The target was an HNH endonuclease signature motif containing protein from Dyadobacter.

Target sequence: MRRKQQSSLATRTKTEILKIRNCRLWRNHVRVQQLIDFPWCQKCYERAKLTPAQEVDHIIPLEEGGEAFDPKNLKSLCKRCHVIKSAEEARNRAKKKNKLNRTITLHQH

Starting nanobody, numbered sequentially from its first residue: QVQLQESGGGLVQAGGSLRLSCAASGSTVSSYPMTWYRQAPGKQREWVATMGRSGNTKYASSVEGRFTLSRDNAKNTVYLQMNSLKPEDTAVYYCNLARGDSAYWGQGTQVTVSS

Backbone model:
């Protein structure tokens, strides 16, 4: 019982994700071009703060079937914003797992 | 010295269109990211849209599908085409060029959308 389904988006295995992150197309071309194109952290930039980007993030995570190489699914982030977003995504995946297995007990919130 | 001059603002009815221009001197618009921000009275400055060096564009969700960035390298100018304007788009619009560790700002152009 999942809340939101995109019939065109399939989740990926851990092996598939590692293959994408380790391939030369990603590491040497797509990621590099994104940082050349948008060298400032886009999260900070939304608040008119210029913070150098150090990471390239997938707007729809690879774990959720997001496009790996499409610039429209990429965001440049500083290290801090990237860590914050990654932690939020991990928390959200854990919530989806708990709902899928059984109804979680809400009195813990 | 990098200088940016915005133009094209004005008063327009809801549903109307405007095209903003940002003419640059002292730097090439295709060499650095070019951004539009806006600020309504009493509100924080809001990011609107950014054109990367290769011409790829990114938009705030509030304007995506209605606003379009373009550039004319011969005129060293970036444009913001604003369609389907809403009263909530009313603001002073600022052009920004981010080069090295520095950001350069224009003086802004007022956009007023009446209902």
């Amino acid at each position: 019982m999942r809340r939101k389904q995109q019939s065109s988006l399939a989740t990926r295995t851990k092996t598939e994700i590692l293959k994408i992150r380790n391939c030369r197309l990603w590491r040497n071309h797509v990621r590099v071009q994104q940082l050349i194109d948008f060298p400032w952290c886009q999260k900070c930039y939304e608040r008119a703060k210029l913070t150098p980007a150090q990471e390239v993030d997938h707007i729809i995570p690879l774990e959720e079937g997001g496009e790996a190489f499409d610039p429209k699914n990429l965001k440049s982030l500083c290290k801090r914003c990237h860590v914050i977003k990654s932690a939020e995504e991990a928390r959200n995946r854990a919530k989806k797992k708990n709902k899928l297995n059984r109804t979680i007990t809400l009195h813990q919130h | 010295q990098v200088q940016l001059q915005e133009s094209g603002g004005g008063l327009v009815q809801a549903g109307g269109s405007l095209r903003l221009s940002c003419a640059a001197s002292g730097s090439t618009v295709s060499s650095y990211p070019m951004t539009w921000y806006r600020q309504a009275p009493g509100k924080q400055r809001e990011w609107v849209a950014t054109m990367g060096r290769s011409g790829n564009t990114k938009y705030a969700s509030s304007v995506e599908g209605r606003f379009t960035l373009s550039r004319d390298n011969a005129k060293n100018t970036v444009y913001l085409q604003m369609n389907s304007l809403k009263p909530e788009d009313t603001a002073v619009y600022y052009c920004n060029l981010a080069r090295g560790d520095s950001a350069y700002w224009g003086q802004g152009t007022q956009v007023t959308v009446s209902s």

The effect of each mutation on binding was computed, not measured: it was read from modelled structures of the complex and the scores given to their interfaces.

## Step 1: K58M + A98W

This pair, one mutation in CDR2 and one in CDR3, was strongly disfavored by the calculation, so the starting design remained the running best. Lys58 had lain against the target's Phe38 and Gln42, and its side chain had hydrogen-bonded to the backbone of target Pro71 and Leu74. Ala98 had sat against target Trp40 and Leu50. With both residues changed, the model gave no dependable placement, so no new contacts could be read. Methionine, being uncharged and unable to hydrogen-bond as lysine does, probably could not replace Lys58, though the share due to A98W is unknown.

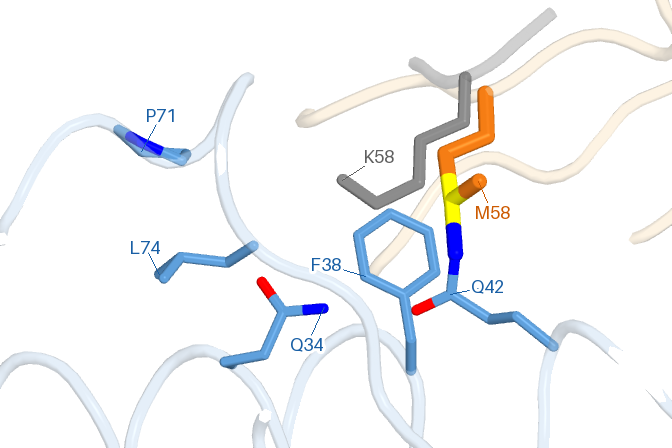
K58M, with the old side chain in gray, the new one in orange and target residues, including Phe38, Gln42, Pro71 and Leu74, in blue. Only one of the repeated predictions is pictured each time, with dashes for its possible hydrogen bonds; the discussion ignores those that don't recur across predictions.

## Step 2: D101G + A103Q

Together, these two CDR3 mutations were predicted to improve binding, and both were carried forward into a new running best. Asp101 had been only marginally in touch with target Trp40, and Gly101 stayed similarly peripheral, near Trp40 and Leu50. The clearer change was at position 103. Ala103 had made only slight contact with target Leu50, whereas the Gln103 side chain hydrogen-bonded to the backbone of target Ala48 and rested against Leu50. A longer, polar side chain plausibly suited this spot, but the two mutations were not separated.

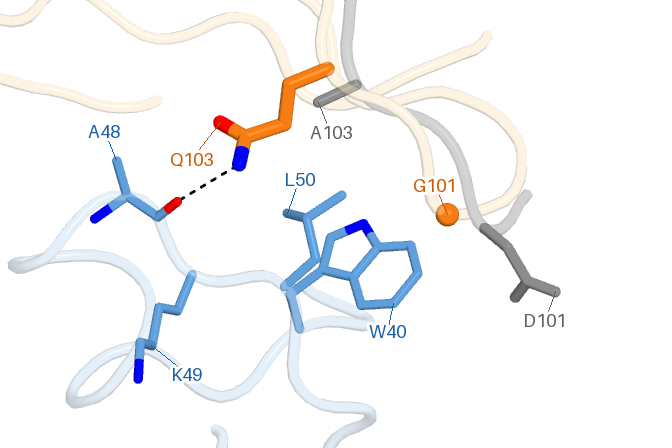
D101G and A103Q beside target Trp40, Ala48, Lys49 and Leu50.

## Step 3: T35K + R53T

The calculation strongly disfavored this pair, and the running best was kept. Thr35, in CDR1, had contacted and hydrogen-bonded to target Tyr45. Arg53, in CDR2, had touched target Ile36, hydrogen-bonded to that residue's backbone through its side chain, and formed a backbone-to-backbone hydrogen bond with target Asp37. No reliable pose emerged for the double mutant. Threonine is much shorter than arginine and uncharged, which may have cost the contacts at Ile36; lysine at position 35 could equally have been at fault.

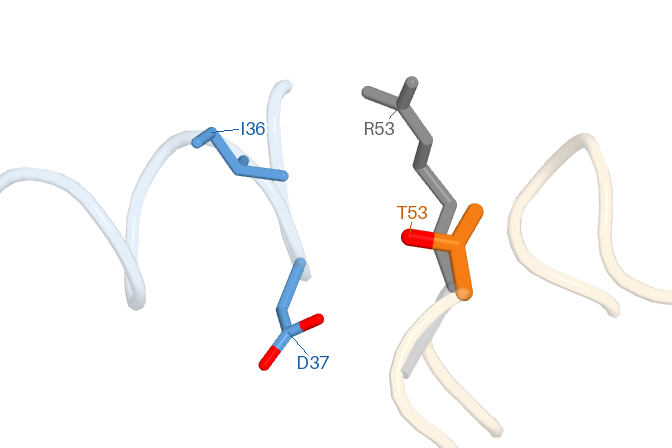
R53T laid onto the earlier design's pose, near target Ile36 and Asp37.

## Step 4: N56R + S102W

This combination was predicted to be helpful, and both mutations joined the running best. In CDR2, Asn56 had hydrogen-bonded to target Asp37 and touched Phe38. Arg56 instead formed a salt bridge with Asp37 and lay against Asp37, Phe38 and Pro71. In CDR3, residue 102 remained at the margin near target Leu50, as serine and as tryptophan alike. Arg53 lost its hydrogen bond to the backbone of Ile36. The likeliest reason for the gain was the pairing of a positive arginine with a negative aspartate, although S102W was never tested apart from it.

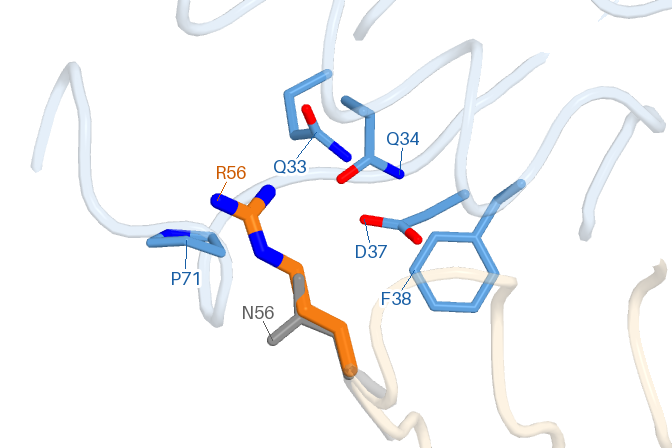
N56R near target Asp37, Phe38 and Pro71, with Gln33 and Gln34 also drawn.

## Step 5: T50M + R56Y

Here the modelled interaction became much weaker, and neither mutation was kept. Thr50, in CDR2, had touched target Phe38; Met50 reached Phe38, Gln42 and Tyr45. Tyr56 contacted target Pro71 and Lys72 and hydrogen-bonded to the backbone of Lys72, but the contacts of Arg56 with Asp37 and Phe38 were gone, along with the salt bridge. Elsewhere, Gln103 gained contact with target Ala48 while Pro33 lost Pro39. Neutral tyrosine cannot form a salt bridge with Asp37, which may explain much of the loss, and the added contacts evidently did not compensate.

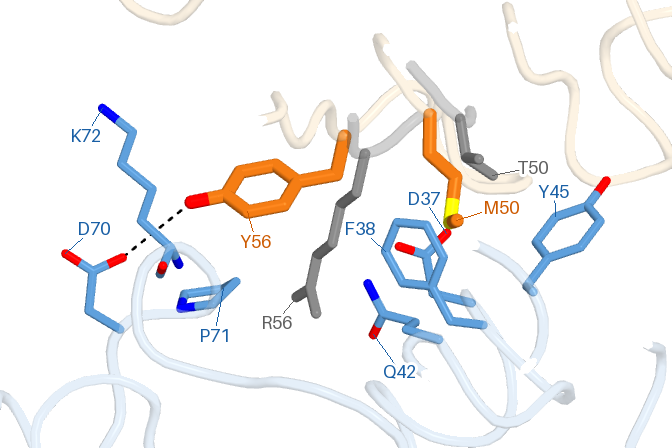
T50M and R56Y among target residues including Asp37, Phe38, Tyr45, Pro71 and Lys72.

## Step 6: R56N + K58M

Returning position 56 to asparagine while changing Lys58 was predicted to be very harmful, and the running best stood. Asn56 recovered its hydrogen bond to target Asp37 and its contact with Phe38, but the salt bridge and the contact with Pro71 disappeared. Met58 still touched Phe38, yet the hydrogen bonds from Lys58 to the backbone of Pro71 and Leu74 were lost. A new contact between Tyr37 and target Tyr45 did not offset this. The simplest inference is that two positively charged side chains had been replaced by neutral ones that held the target less well.

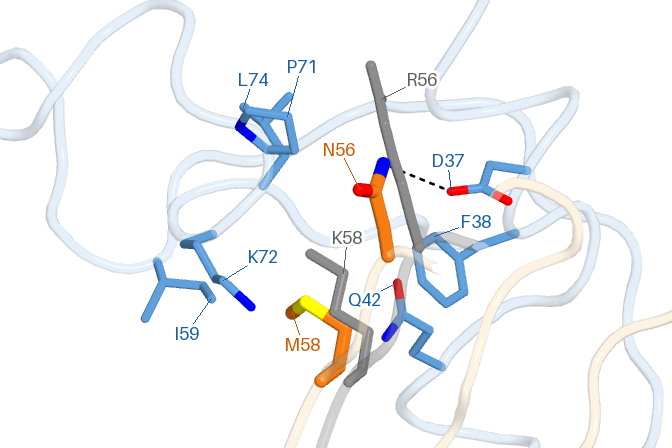
R56N and K58M near target Asp37, Phe38, Pro71 and Leu74.

## Step 7: S54W + K58F

This pair was strongly disfavored, leaving the running best as it was. Ser54, in CDR2, had hydrogen-bonded to target Asp37 through both its backbone and its side chain, while Lys58 had touched Phe38 and hydrogen-bonded to the backbone of Pro71 and Leu74. The model could not place the mutant with confidence. Two large aromatic side chains had replaced a small polar one and a charged one, and probably suited these polar contacts poorly.

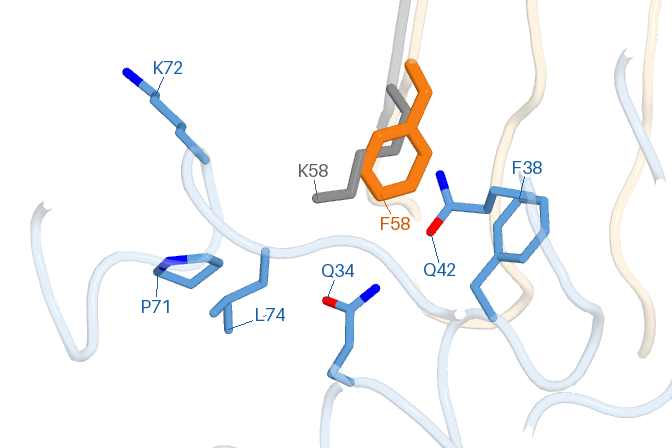
K58F near target Phe38, Gln42, Pro71 and Leu74.

## Step 8: G55F + R56P

The calculation came out heavily against these neighboring CDR2 mutations, and they were dropped. Gly55 had hardly met target Asp37, whereas Phe55 lay against Phe38 and Tyr45. Pro56 lost the salt bridge with Asp37 and hydrogen-bonded to Tyr45 through its backbone. The binder had also taken up a different pose, so these contacts describe another arrangement, not a local exchange. Proline has no charge to offer Asp37, a plausible part of the cause.

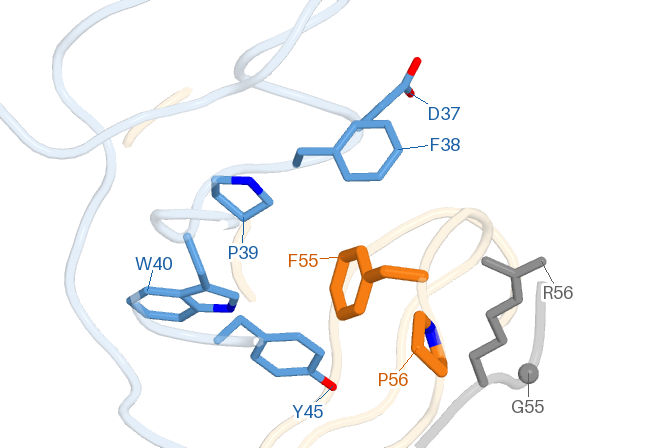
G55F and R56P near target Asp37, Phe38 and Tyr45, with the old binder laid onto the new pose.

## Step 9: P33T + T50L

Binding was predicted to be severely impaired, and the running best did not change. Pro33, in CDR1, had contacted target Pro39, and Thr50 had contacted target Phe38. Neither is a large contact and neither replacement is drastic in size, yet the model gave no trustworthy pose. The recorded contacts do not explain so large a drop.

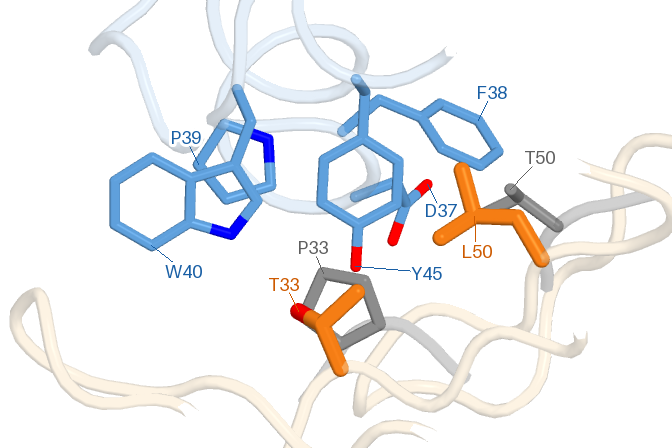
P33T and T50L near target Phe38, Pro39, Trp40 and Tyr45.

## Step 10: G52N + Q103D

This pair was predicted to be very harmful and was not carried forward. Gly52, in CDR2, had only grazed target Asp37 and Phe38, while Gln103 had hydrogen-bonded to the backbone of Ala48 and rested against Leu50. No dependable placement was found for the mutant. Aspartate is shorter than glutamine and negatively charged, so it may have been unable to keep those contacts; G52N may also have contributed.

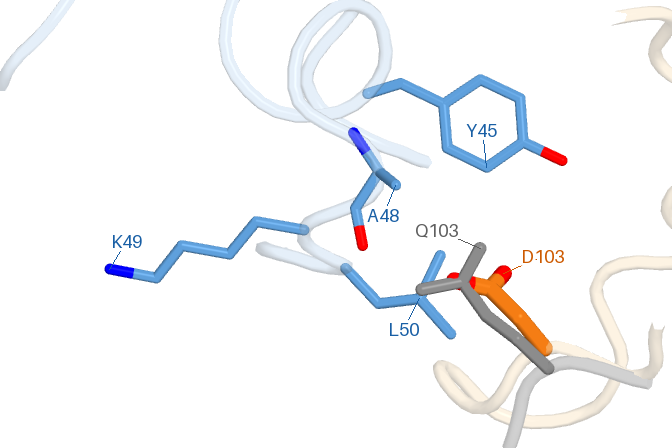
Q103D laid onto the earlier design's pose, near target Ala48, Lys49 and Leu50.

## Step 11: N96D + A98D

Two aspartates in CDR3 were strongly disfavored, and the running best was retained. Asn96 had hydrogen-bonded to target Tyr45, and Ala98 had lain against Tyr45 and Leu50. The mutant's pose could not be trusted. Negative charge probably fitted badly beside nonpolar Leu50, but the separate effects of the two mutations remain unresolved.

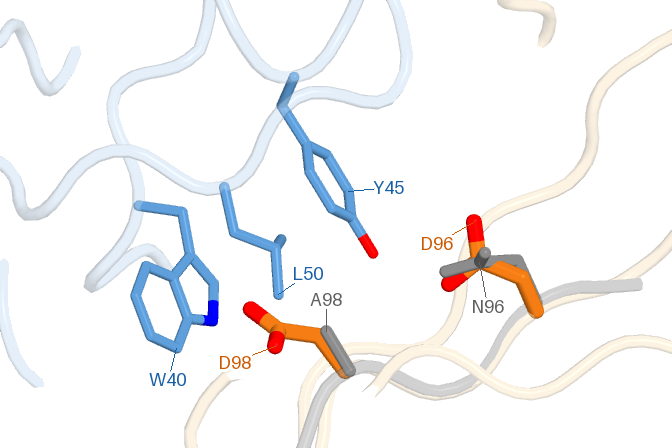
N96D and A98D laid onto the earlier design's pose, near target Trp40, Tyr45 and Leu50.

## Step 12: T35L + S54E

The modelled interaction became far weaker, so both mutations were set aside. Thr35 had touched and hydrogen-bonded to target Tyr45, and Ser54 had made its backbone and side-chain hydrogen bonds to Asp37. The model offered no reliable arrangement for the pair. Glutamate beside Asp37 would bring two negative charges together, a likely source of repulsion, while leucine at position 35 gave up a polar side chain.

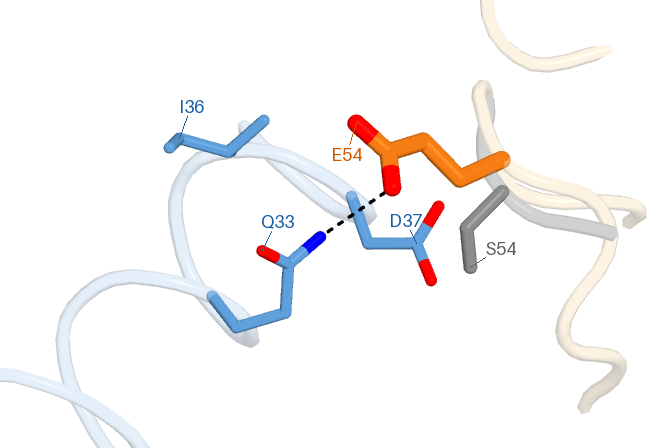
S54E near target Gln33, Ile36 and Asp37.

## Step 13: P33L + S54R

Despite new contacts, this combination was strongly disfavored, and the running best continued unchanged. Leu33 touched target Phe38, Trp40 and Tyr45 in place of Pro39. Arg54 lay against Gln33, Ile36 and Asp37, but both of Ser54's hydrogen bonds to Asp37 were lost. A positive charge near Asp37 was evidently not enough by itself. The contacts leave the size of the loss only partly explained.

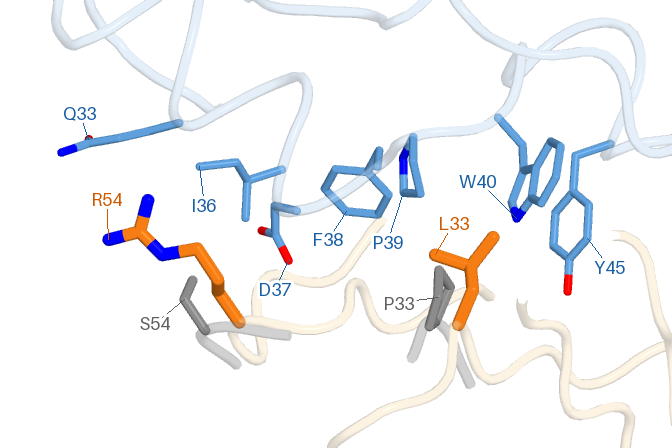
P33L and S54R near target Gln33, Ile36, Asp37, Phe38, Trp40 and Tyr45.

## Step 14: S54L + K58L

This pair was predicted to impair binding, plainly but not drastically, and was not adopted. Leu54 kept the backbone hydrogen bond to target Asp37 and touched Ile36 and Asp37, but the side-chain hydrogen bond was gone. Leu58 contacted Phe38 and Gln42 without the hydrogen bonds to the backbone of Pro71 and Leu74. Thr50 gained contact with Tyr45, and Arg53 gained contact with Asp37 and a backbone-to-backbone hydrogen bond to it. Leucine's nonpolar side chain cannot hydrogen-bond, which fits the losses at both positions.

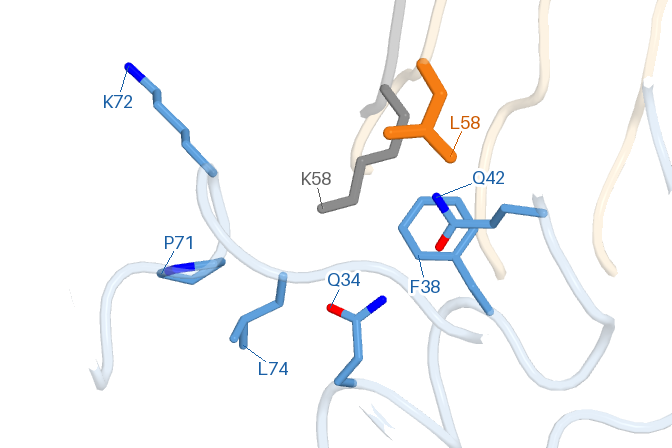
K58L near target Phe38, Gln42, Pro71 and Leu74.

## Step 15: G52P + R53S

The calculation strongly disfavored these adjacent CDR2 mutations, and the running best was left alone. Gly52 had been at the edge of contact with target Asp37 and Phe38, and Arg53 had hydrogen-bonded to Asp37 through its backbone. No pose could be relied on. Since serine also has a backbone that could in principle make that bond, the contacts do not account for the result.

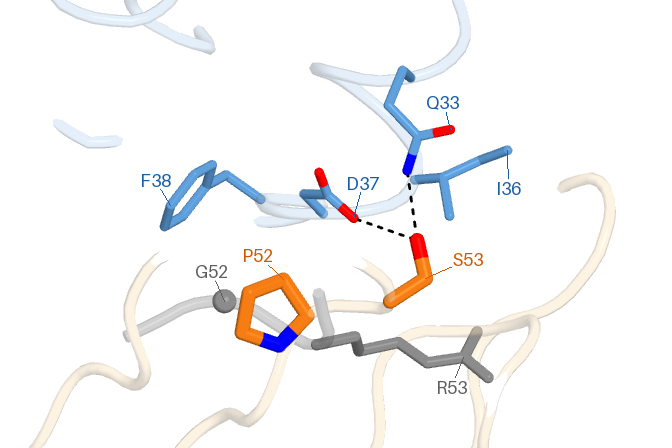
G52P and R53S near target Ile36, Asp37 and Phe38.

## Step 16: G101D + Q103E

Restoring Asp101 while turning Gln103 into glutamate was predicted to be very harmful, and neither change was kept. Gly101 had been peripheral, near target Trp40 and Leu50; Gln103 had hydrogen-bonded to the backbone of Ala48 and touched Leu50. The mutant had no dependable pose. Glutamate is close to glutamine in size, so the added negative charge is the more likely difficulty, though either mutation could have supplied it.

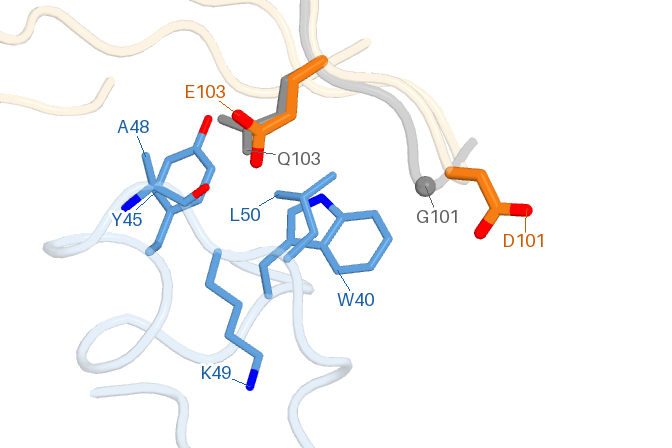
G101D and Q103E laid onto the earlier design's pose, near target Trp40, Ala48, Lys49 and Leu50.

## Step 17: R56N + A98K

Binding was predicted to be greatly impaired, and the running best held. Arg56 had formed its salt bridge with target Asp37 and touched Phe38 and Pro71, while Ala98 had lain against Tyr45 and Leu50. The model could not settle the mutant's position. Asparagine gave up the charge that had paired with Asp37, and a long, charged lysine may also have suited the surroundings of Leu50 poorly.

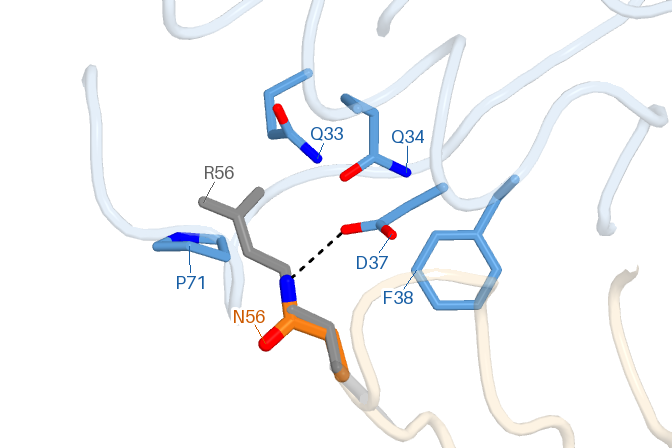
R56N near target Gln34, Asp37, Phe38 and Pro71.

## Step 18: P33V + K58W

This pair was strongly disfavored, and the running best was not replaced. Val33 touched target Phe38, Trp40 and Tyr45 instead of Pro39. Trp58 kept contact with Phe38 but lost the hydrogen bonds to the backbone of Pro71 and Leu74. Arg53 gained a hydrogen bond to the backbone of Ile36 and Arg56 gained one to Gln34, while Arg56 lost its contacts with Asp37 and Phe38. Bulk and aromaticity at position 58 apparently did not replace what lysine had provided.

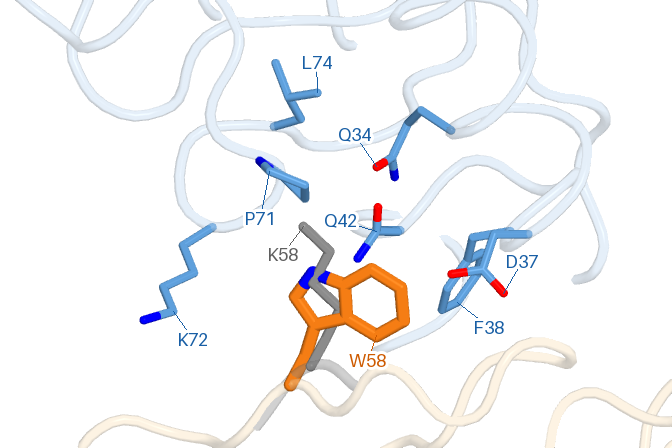
K58W near target Phe38, Gln42, Pro71, Lys72 and Leu74.

## The overall best

The overall best was the design reached at step 4, carrying N56R, D101G, S102W and A103Q. It was predicted to be far better than the start, with moderate confidence in its modelled interface.

Final nanobody sequence: QVQLQESGGGLVQAGGSLRLSCAASGSTVSSYPMTWYRQAPGKQREWVATMGRSGRTKYASSVEGRFTLSRDNAKNTVYLQMNSLKPEDTAVYYCNLARGGWQYWGQGTQVTVSS

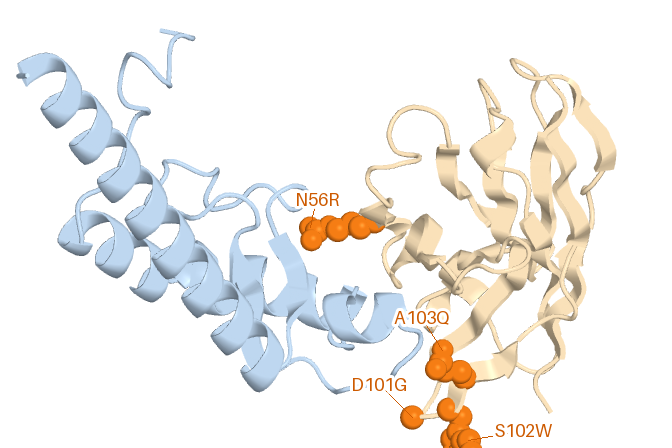
The whole final complex, with the target in pale blue, the binder in pale orange and the side chains that differ from the start as orange spheres.

## What this target wants from a binder

The predictions favor a polar, partly charged CDR2 facing target Asp37 and Phe38. Position 56 is best served by arginine, which can pair with Asp37; asparagine, tyrosine and proline all appeared in worse designs. Position 58 favors lysine, whose side chain reaches the backbone of Pro71 and Leu74. Methionine, phenylalanine, leucine and tryptophan there all accompanied losses. Small, polar Ser54 is also worth keeping, since tryptophan, glutamate, arginine and leucine fared worse in combination.

Around target Tyr45, the predictions favor keeping Thr35 and Asn96, which hydrogen-bond to it, and small Ala98, which also meets Leu50. Gln103 suits the backbone of Ala48, whereas aspartate and glutamate there are best avoided. Pro33, Thr50, Gly52 and Arg53 are safest left unchanged, though the contacts explain their importance less well.

Every step changed two residues, so these preferences are inferences about positions, not isolated effects. The contributions of Gly101 and Trp102, which make little contact, remain especially uncertain. Extra contacts alone were a poor guide: several mutants gained them and were still predicted to bind less well.